# Side-chain replacements in a nanobody against an anti-sigma factor antagonist

The target was an anti-sigma factor antagonist from Verrucomicrobiota, possibly a single domain of a larger protein. The site considered here spanned helices and neighbouring loops.

Target sequence: MSTVIDGHLDNGILRVKLDVNRMDAFAARDFKKQVDLIWSKDVKQVELDFKQVGFIDSSGVGALLGVYKRLTNTDGQVRLTSVQAPVQSVIELLRLHRIFKIEN

Starting nanobody: EVQLVESGGGLVQAGESLRLSCAASGSIFSNIVFGWYRQPPGKQREGVAAILDEGNPFYAESVKGRFAISKANAKNTVYLQMNSLRPEDTAVYYCKVSQDFGAYWGQGTQVTVSS

On the target, the helices supplied S58, A85, P86, S89, V90, L93 and L94, and the loops supplied R22, K51, G54 to D57, and S82 to Q84. Numbering runs sequentially along each chain and follows no antibody scheme.

Every structure and binding outcome here was computed, and nothing was measured. Each design was made from, and compared with, the best one so far, called the parent.

## Design 1: E54N and S98Y

With E54N in CDR2 and S98Y in CDR3, predicted affinity fell. One replacement removed a negative charge and the other added a bulky ring. Neither this design nor the starting nanobody could be placed reliably on the target, so contacts offered no explanation.

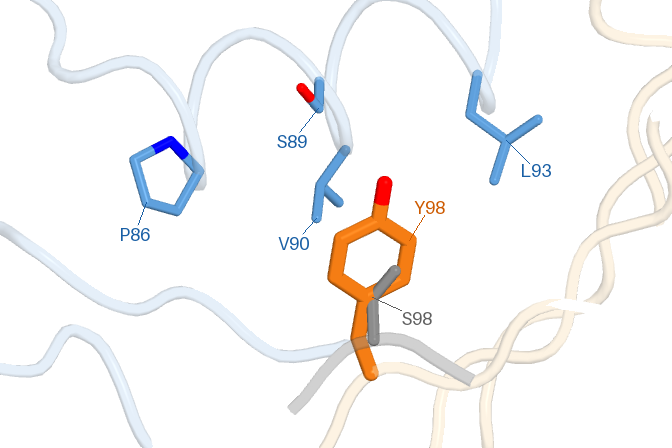
Binder S98Y near target P86, S89, V90 and L93, with the old binder laid onto the new pose, the old side chain gray, the new one orange and target residues blue. The close-ups each come from a single predicted structure, whose polar contacts are dashed; a bond that most other predictions lack is treated as absent in the text.

## Design 2: G102T

G102T in CDR3 left predicted affinity about the same. Threonine restricts the backbone more than glycine does, but the binding mode remained uncertain, and the starting nanobody stayed the parent.

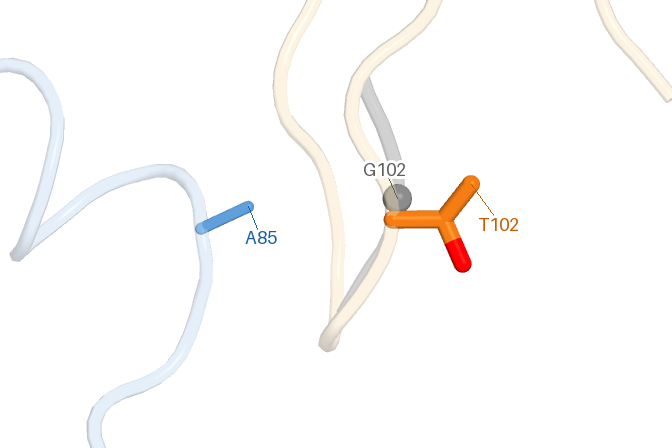
Binder G102T beside target A85.

## Design 3: V33T and D100S

Predicted affinity was lower after V33T in CDR1 and D100S in CDR3. Threonine put a hydroxyl where valine had a methyl, while serine removed a charge. Without a dependable model of either complex, the cause remained open.

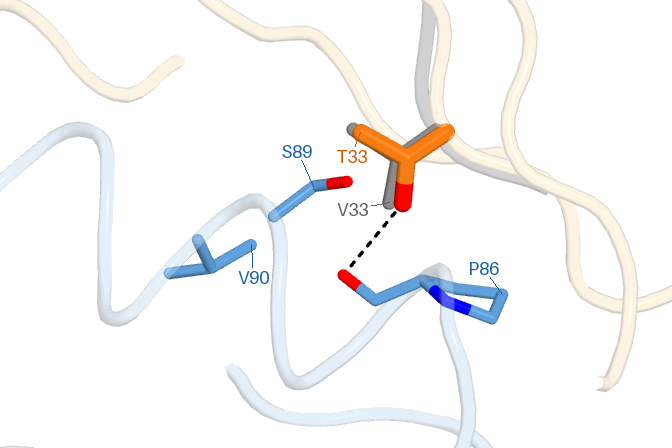
Binder V33T with target P86, S89 and V90.

## Design 4: L52R

The CDR2 replacement L52R lowered predicted affinity. A long, charged side chain may have been costly in place of a hydrophobic one, although no trustworthy pose was available to support that inference.

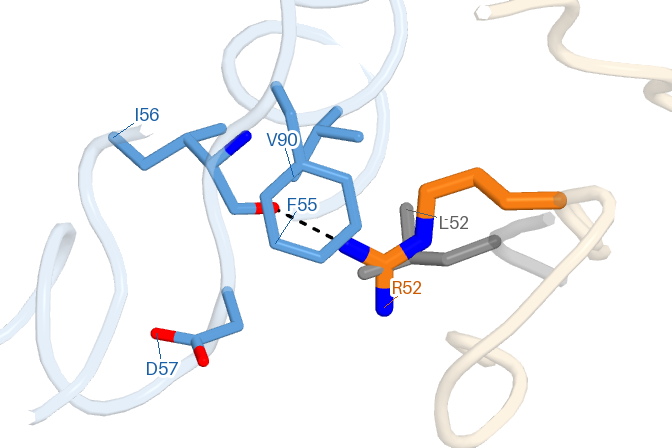
Binder L52R near target F55, I56, D57 and V90.

## Design 5: N31M and S98A

When N31M in CDR1 was paired with S98A in CDR3, predicted affinity fell. Both exchanged a hydrogen-bonding side chain for a nonpolar one. The nanobody's placement stayed unresolved, and the loss could not be assigned to either.

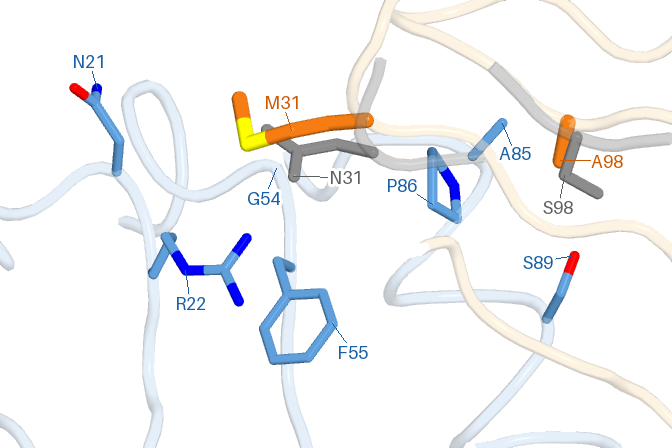
Binder N31M and S98A with target R22, G54, F55, A85, P86 and S89.

## Design 6: N56S

Predicted affinity rose with N56S in CDR2, and this design became the parent. The complex could now be modelled with confidence, yet binder S56 made no consistent contact with the target. The smaller side chain may have helped indirectly, through the shape of its loop.

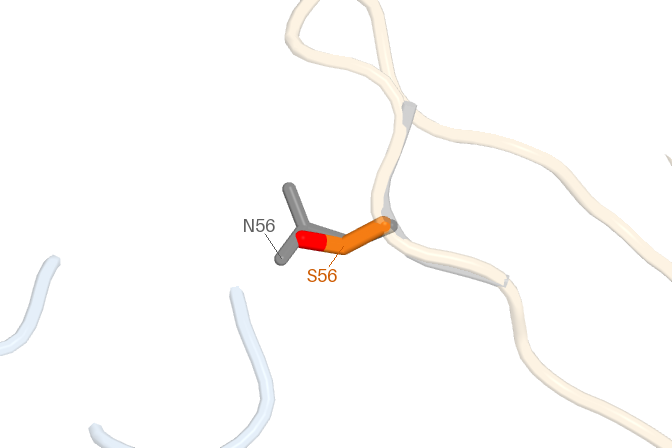
Binder N56S, with no target residue close enough to be drawn.

## Design 7: F101Y

After F101Y in CDR3, predicted affinity was essentially unchanged, and the parent was kept. Binder F101 had rested against target V83 and Q84. Tyrosine kept the Q84 contact and hydrogen-bonded to the backbone of target S82, but no longer lay against V83. The new bond and the lost packing may have offset each other.

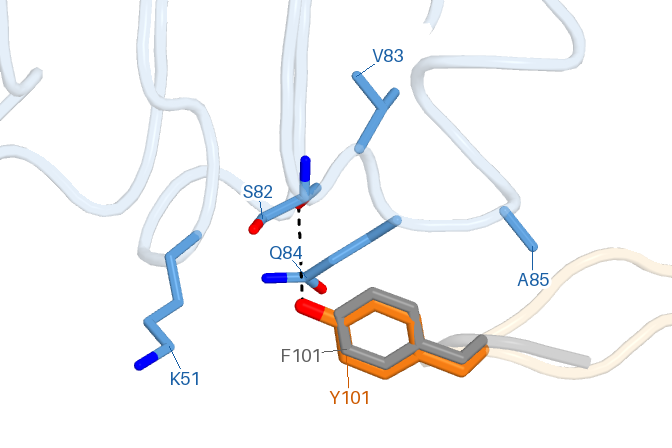
Binder F101Y beside target K51, S82, V83, Q84 and A85.

## Design 8: F58L and S98D

Combining F58L in CDR2 with S98D in CDR3 made predicted affinity fall sharply. In the parent, F58 lay against target D57, S58, V90 and L94, while binder S98 touched target A85 and P86 and hydrogen-bonded to S89. The variant had no reliable pose. Leucine may have covered the patch less fully than the ring, or aspartate may have buried a charge against nonpolar residues.

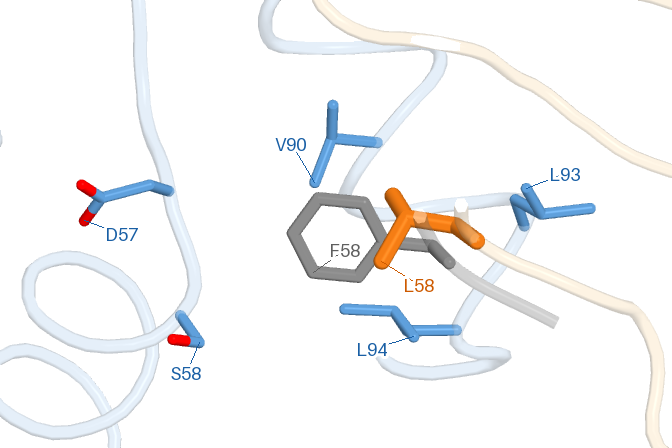
Binder F58L with target D57, S58, V90, L93 and L94.

## Design 9: V33W and G102V

Predicted affinity was far lower with V33W in CDR1 and G102V in CDR3. Binder V33 had sat against target P86, and binder G102 had only grazed target A85. Both replacements added bulk, and the binding mode became uncertain. Crowding at the target helix was a plausible cause.

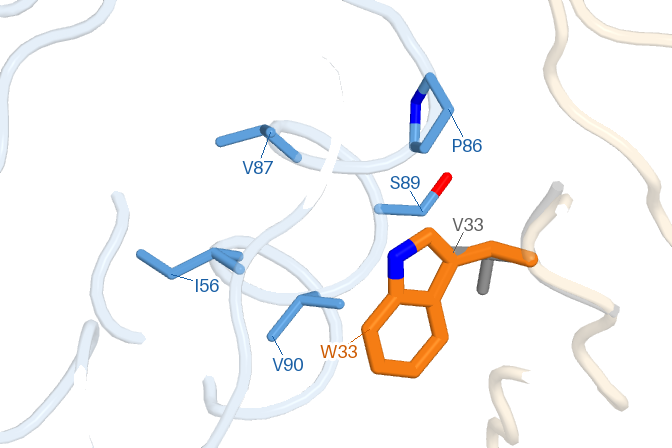
Binder V33W, laid onto the earlier design's pose, near target I56, P86, V87, S89 and V90.

## Design 10: F58Y and Y59F

The adjacent CDR2 replacements F58Y and Y59F brought a large fall in predicted affinity. Binder F58 had covered the target patch that included V90 and L94, whereas binder Y59 had merely brushed target L93. No convincing pose remained. A hydroxyl on the more engaged ring may have been hard to accommodate, but its effect was not isolated.

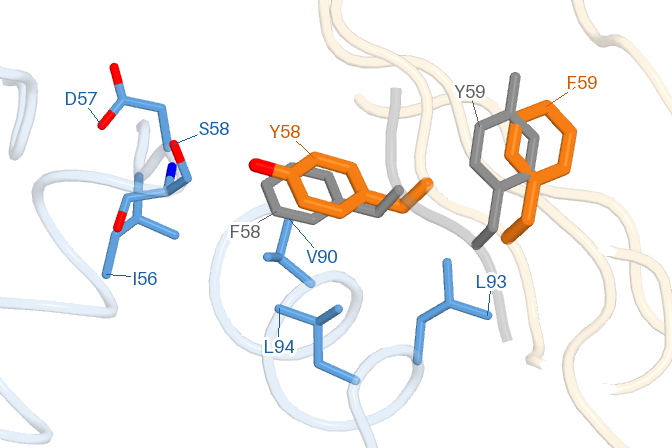
Binder F58Y and Y59F with target D57, S58, V90, L93 and L94.

## Design 11: N31S and G102V

With N31S in CDR1 and G102V in CDR3, predicted affinity was lower. The parent's N31 had hydrogen-bonded to target R22, and its G102 lay just within reach of target A85. The variant could not be positioned confidently. Serine may have been too short for that bond, or valine may have strained CDR3.

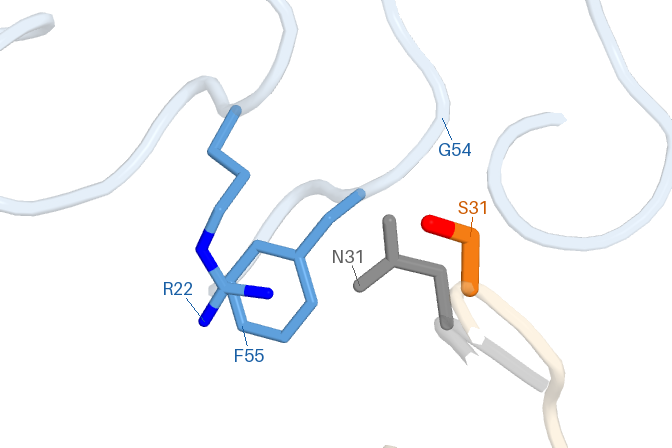
Binder N31S, laid onto the earlier design's pose, near target R22, G54 and F55.

## Design 12: D100I

Predicted affinity fell steeply with D100I in CDR3. Binder D100 had formed a backbone-to-backbone hydrogen bond with target A85, and the variant lacked a settled pose. Isoleucine has the same backbone groups, so its branched, hydrophobic side chain may have disturbed the loop that presented them.

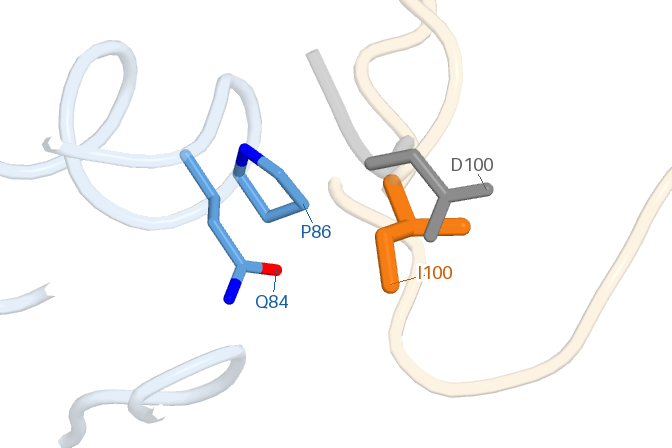
Binder D100I near target Q84 and P86.

## Design 13: D100F

D100F, at the same CDR3 position, gave a much lower predicted affinity. The parent's main-chain bond to target A85 again gave way to an uncertain pose. Phenylalanine lacks isoleucine's branch next to the backbone, so hydrophobic bulk was the likelier shared problem.

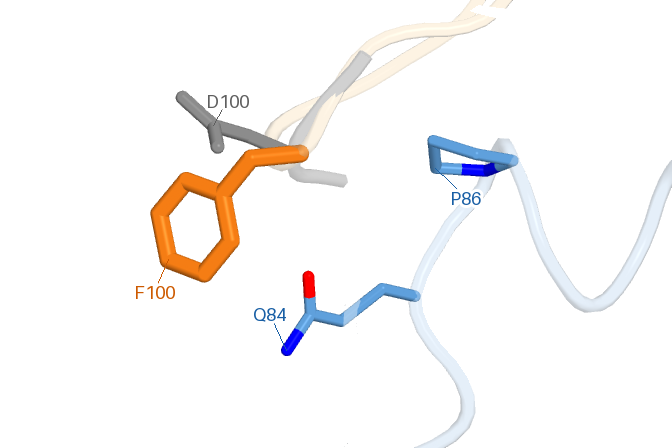
Binder D100F near target Q84 and P86.

## Design 14: V33L and S98A

With V33L in CDR1 and S98A in CDR3, predicted affinity rose greatly, and both joined N56S in the parent. Binder V33 had touched target P86, and the longer leucine also reached S89. Binder A98 kept serine's packing against target A85 and P86 while giving up its hydrogen bond to S89.

Contacts shifted elsewhere too. Binder N31 gained packing with target G54, binder L52 moved from target D57 to P86, and binder D53 formed a salt bridge with target R22. Binder E54 lost contact with target F55, as did binder F58 with target S58.

A closer nonpolar fit around target P86 may have reseated the interface. S98A had also appeared in Design 5, but with a different partner and parent, so neither replacement could be credited alone.

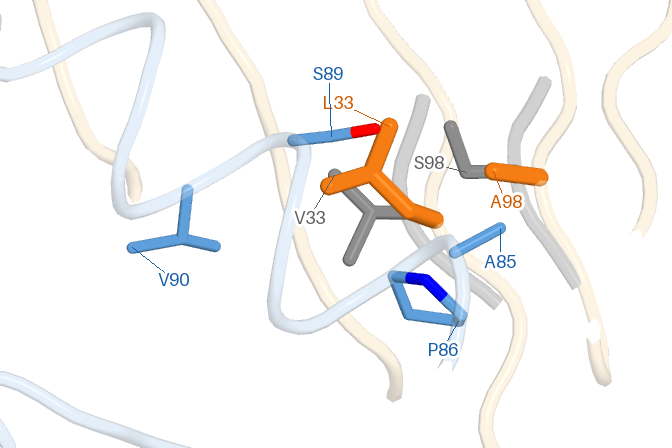
Binder S98A and V33L with target A85, P86, S89 and V90.

## Design 15: L33I and D53E

L33I in CDR1 together with D53E in CDR2 sent predicted affinity far lower. Binder L33 had fitted against target P86 and S89, while binder D53 had paired with target R22 and touched F55. The variant had no dependable placement. Although both replacements were conservative, moving a branch or lengthening an acid could have spoiled a close fit.

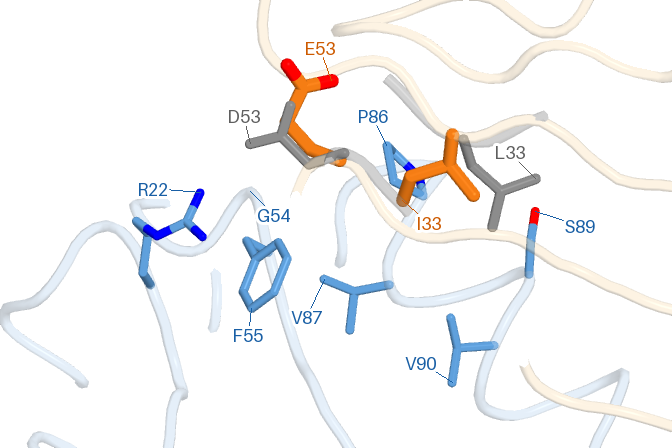
Binder L33I and D53E, laid onto the earlier design's pose, near target R22, F55, P86 and S89.

## Design 16: D100E

Predicted affinity held roughly level with D100E in CDR3, which was not carried forward. Glutamate preserved the charge and the backbone bond to target A85. It added packing against target Q84, but binder F101 lost contact with target S82 and V83, perhaps cancelling any benefit.

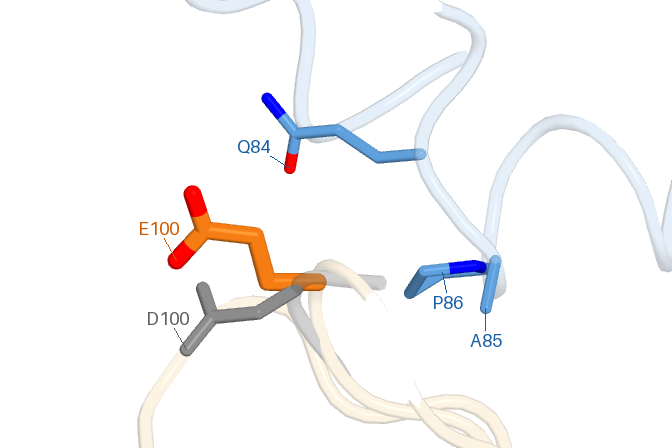
Binder D100E beside target Q84, A85 and P86.

## Design 17: N31E and A98R

After N31E in CDR1 and A98R in CDR3, predicted affinity fell a long way. Binder N31 had hydrogen-bonded to target R22 and touched G54, and binder A98 had nestled against target A85 and P86. The new complex was poorly defined. Arginine may have been too large for alanine's space, though glutamate could also have contributed.

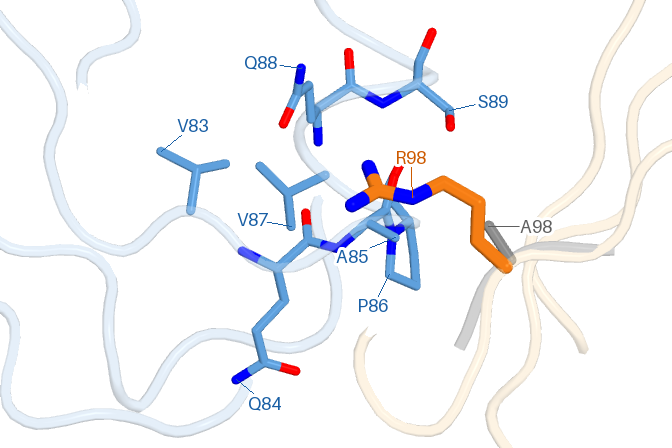
Binder A98R, laid onto the earlier design's pose, beside target V83 through S89.

## Design 18: D53S and D100G

D53S in CDR2 and D100G in CDR3 made little difference to predicted affinity, so the parent stayed. Serine lost the contacts that binder D53 had made with target R22 and F55, but binder E54 took up a salt bridge to R22, possibly compensating. Glycine retained the backbone bond to target A85. Meanwhile, binder F58 regained target S58, and binder L52 lost target P86.

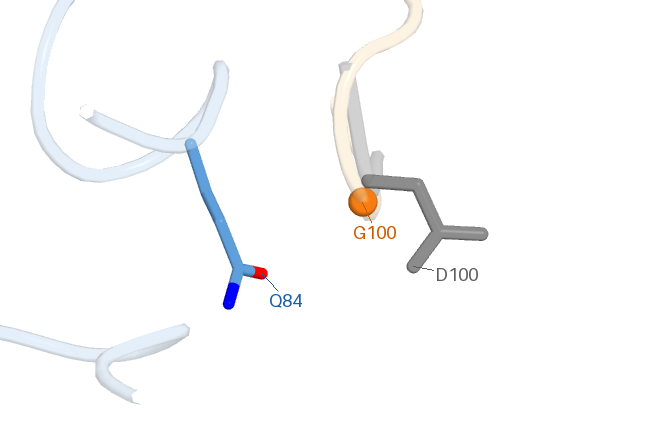
Binder D100G beside target Q84.

## Design 19: D100G and F101Y

Predicted affinity was higher with the CDR3 pair D100G and F101Y, and both were kept. Binder G100 maintained the backbone bond to target A85. Where binder F101 had lain against target S82, V83 and Q84, tyrosine hydrogen-bonded to the S82 backbone and still packed against the other two.

Each replacement had appeared earlier in a design with no clear gain. Glycine's flexibility may have let tyrosine both bond and pack, although the parent had also changed since F101Y was tried alone.

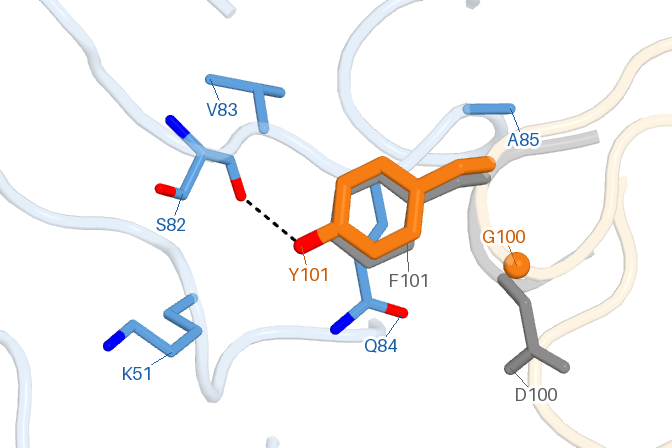
Binder F101Y and D100G with target K51, S82, V83, Q84 and A85.

## The final design: V33L, N56S, S98A, D100G and F101Y

Design 19 was the best overall, with a confidently modelled interface and a predicted affinity far higher than that of the starting nanobody.

Final sequence: EVQLVESGGGLVQAGESLRLSCAASGSIFSNILFGWYRQPPGKQREGVAAILDEGSPFYAESVKGRFAISKANAKNTVYLQMNSLRPEDTAVYYCKVAQGYGAYWGQGTQVTVSS

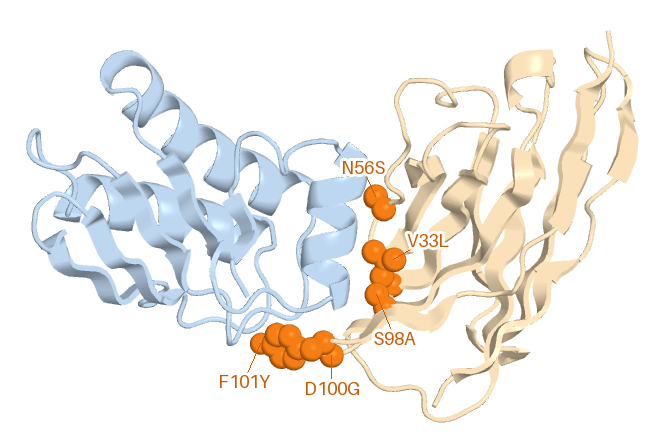
The whole final complex, with the target pale blue, the binder pale orange and side chains that differ from the start as orange spheres.

## What this target wanted from a binder

The predictions favored a close nonpolar fit around target P86, supplied by binder L33, L52 and a small A98. Binder F58 set an aromatic ring against target D57, V90 and L94, and binder K96 hydrogen-bonded to target S89. Binder N31 touched target G54, and binder L52 and D53 touched target F55. The earlier bonds to target R22 were not among the final contacts.

In CDR3, the favored combination engaged the target's backbone, with binder G100 bonding to A85 and binder Y101 to S82. Position 100 also accepted either acidic residue. In CDR2, serine was preferred to asparagine at position 56 despite making no steady contact.

The clearest things to avoid, judged from single replacements, were hydrophobic bulk at binder position 100 and arginine at 52. Paired replacements argued more tentatively against large or charged residues at 98, threonine, isoleucine or tryptophan at 33, valine at 102, and changes to N31 or F58.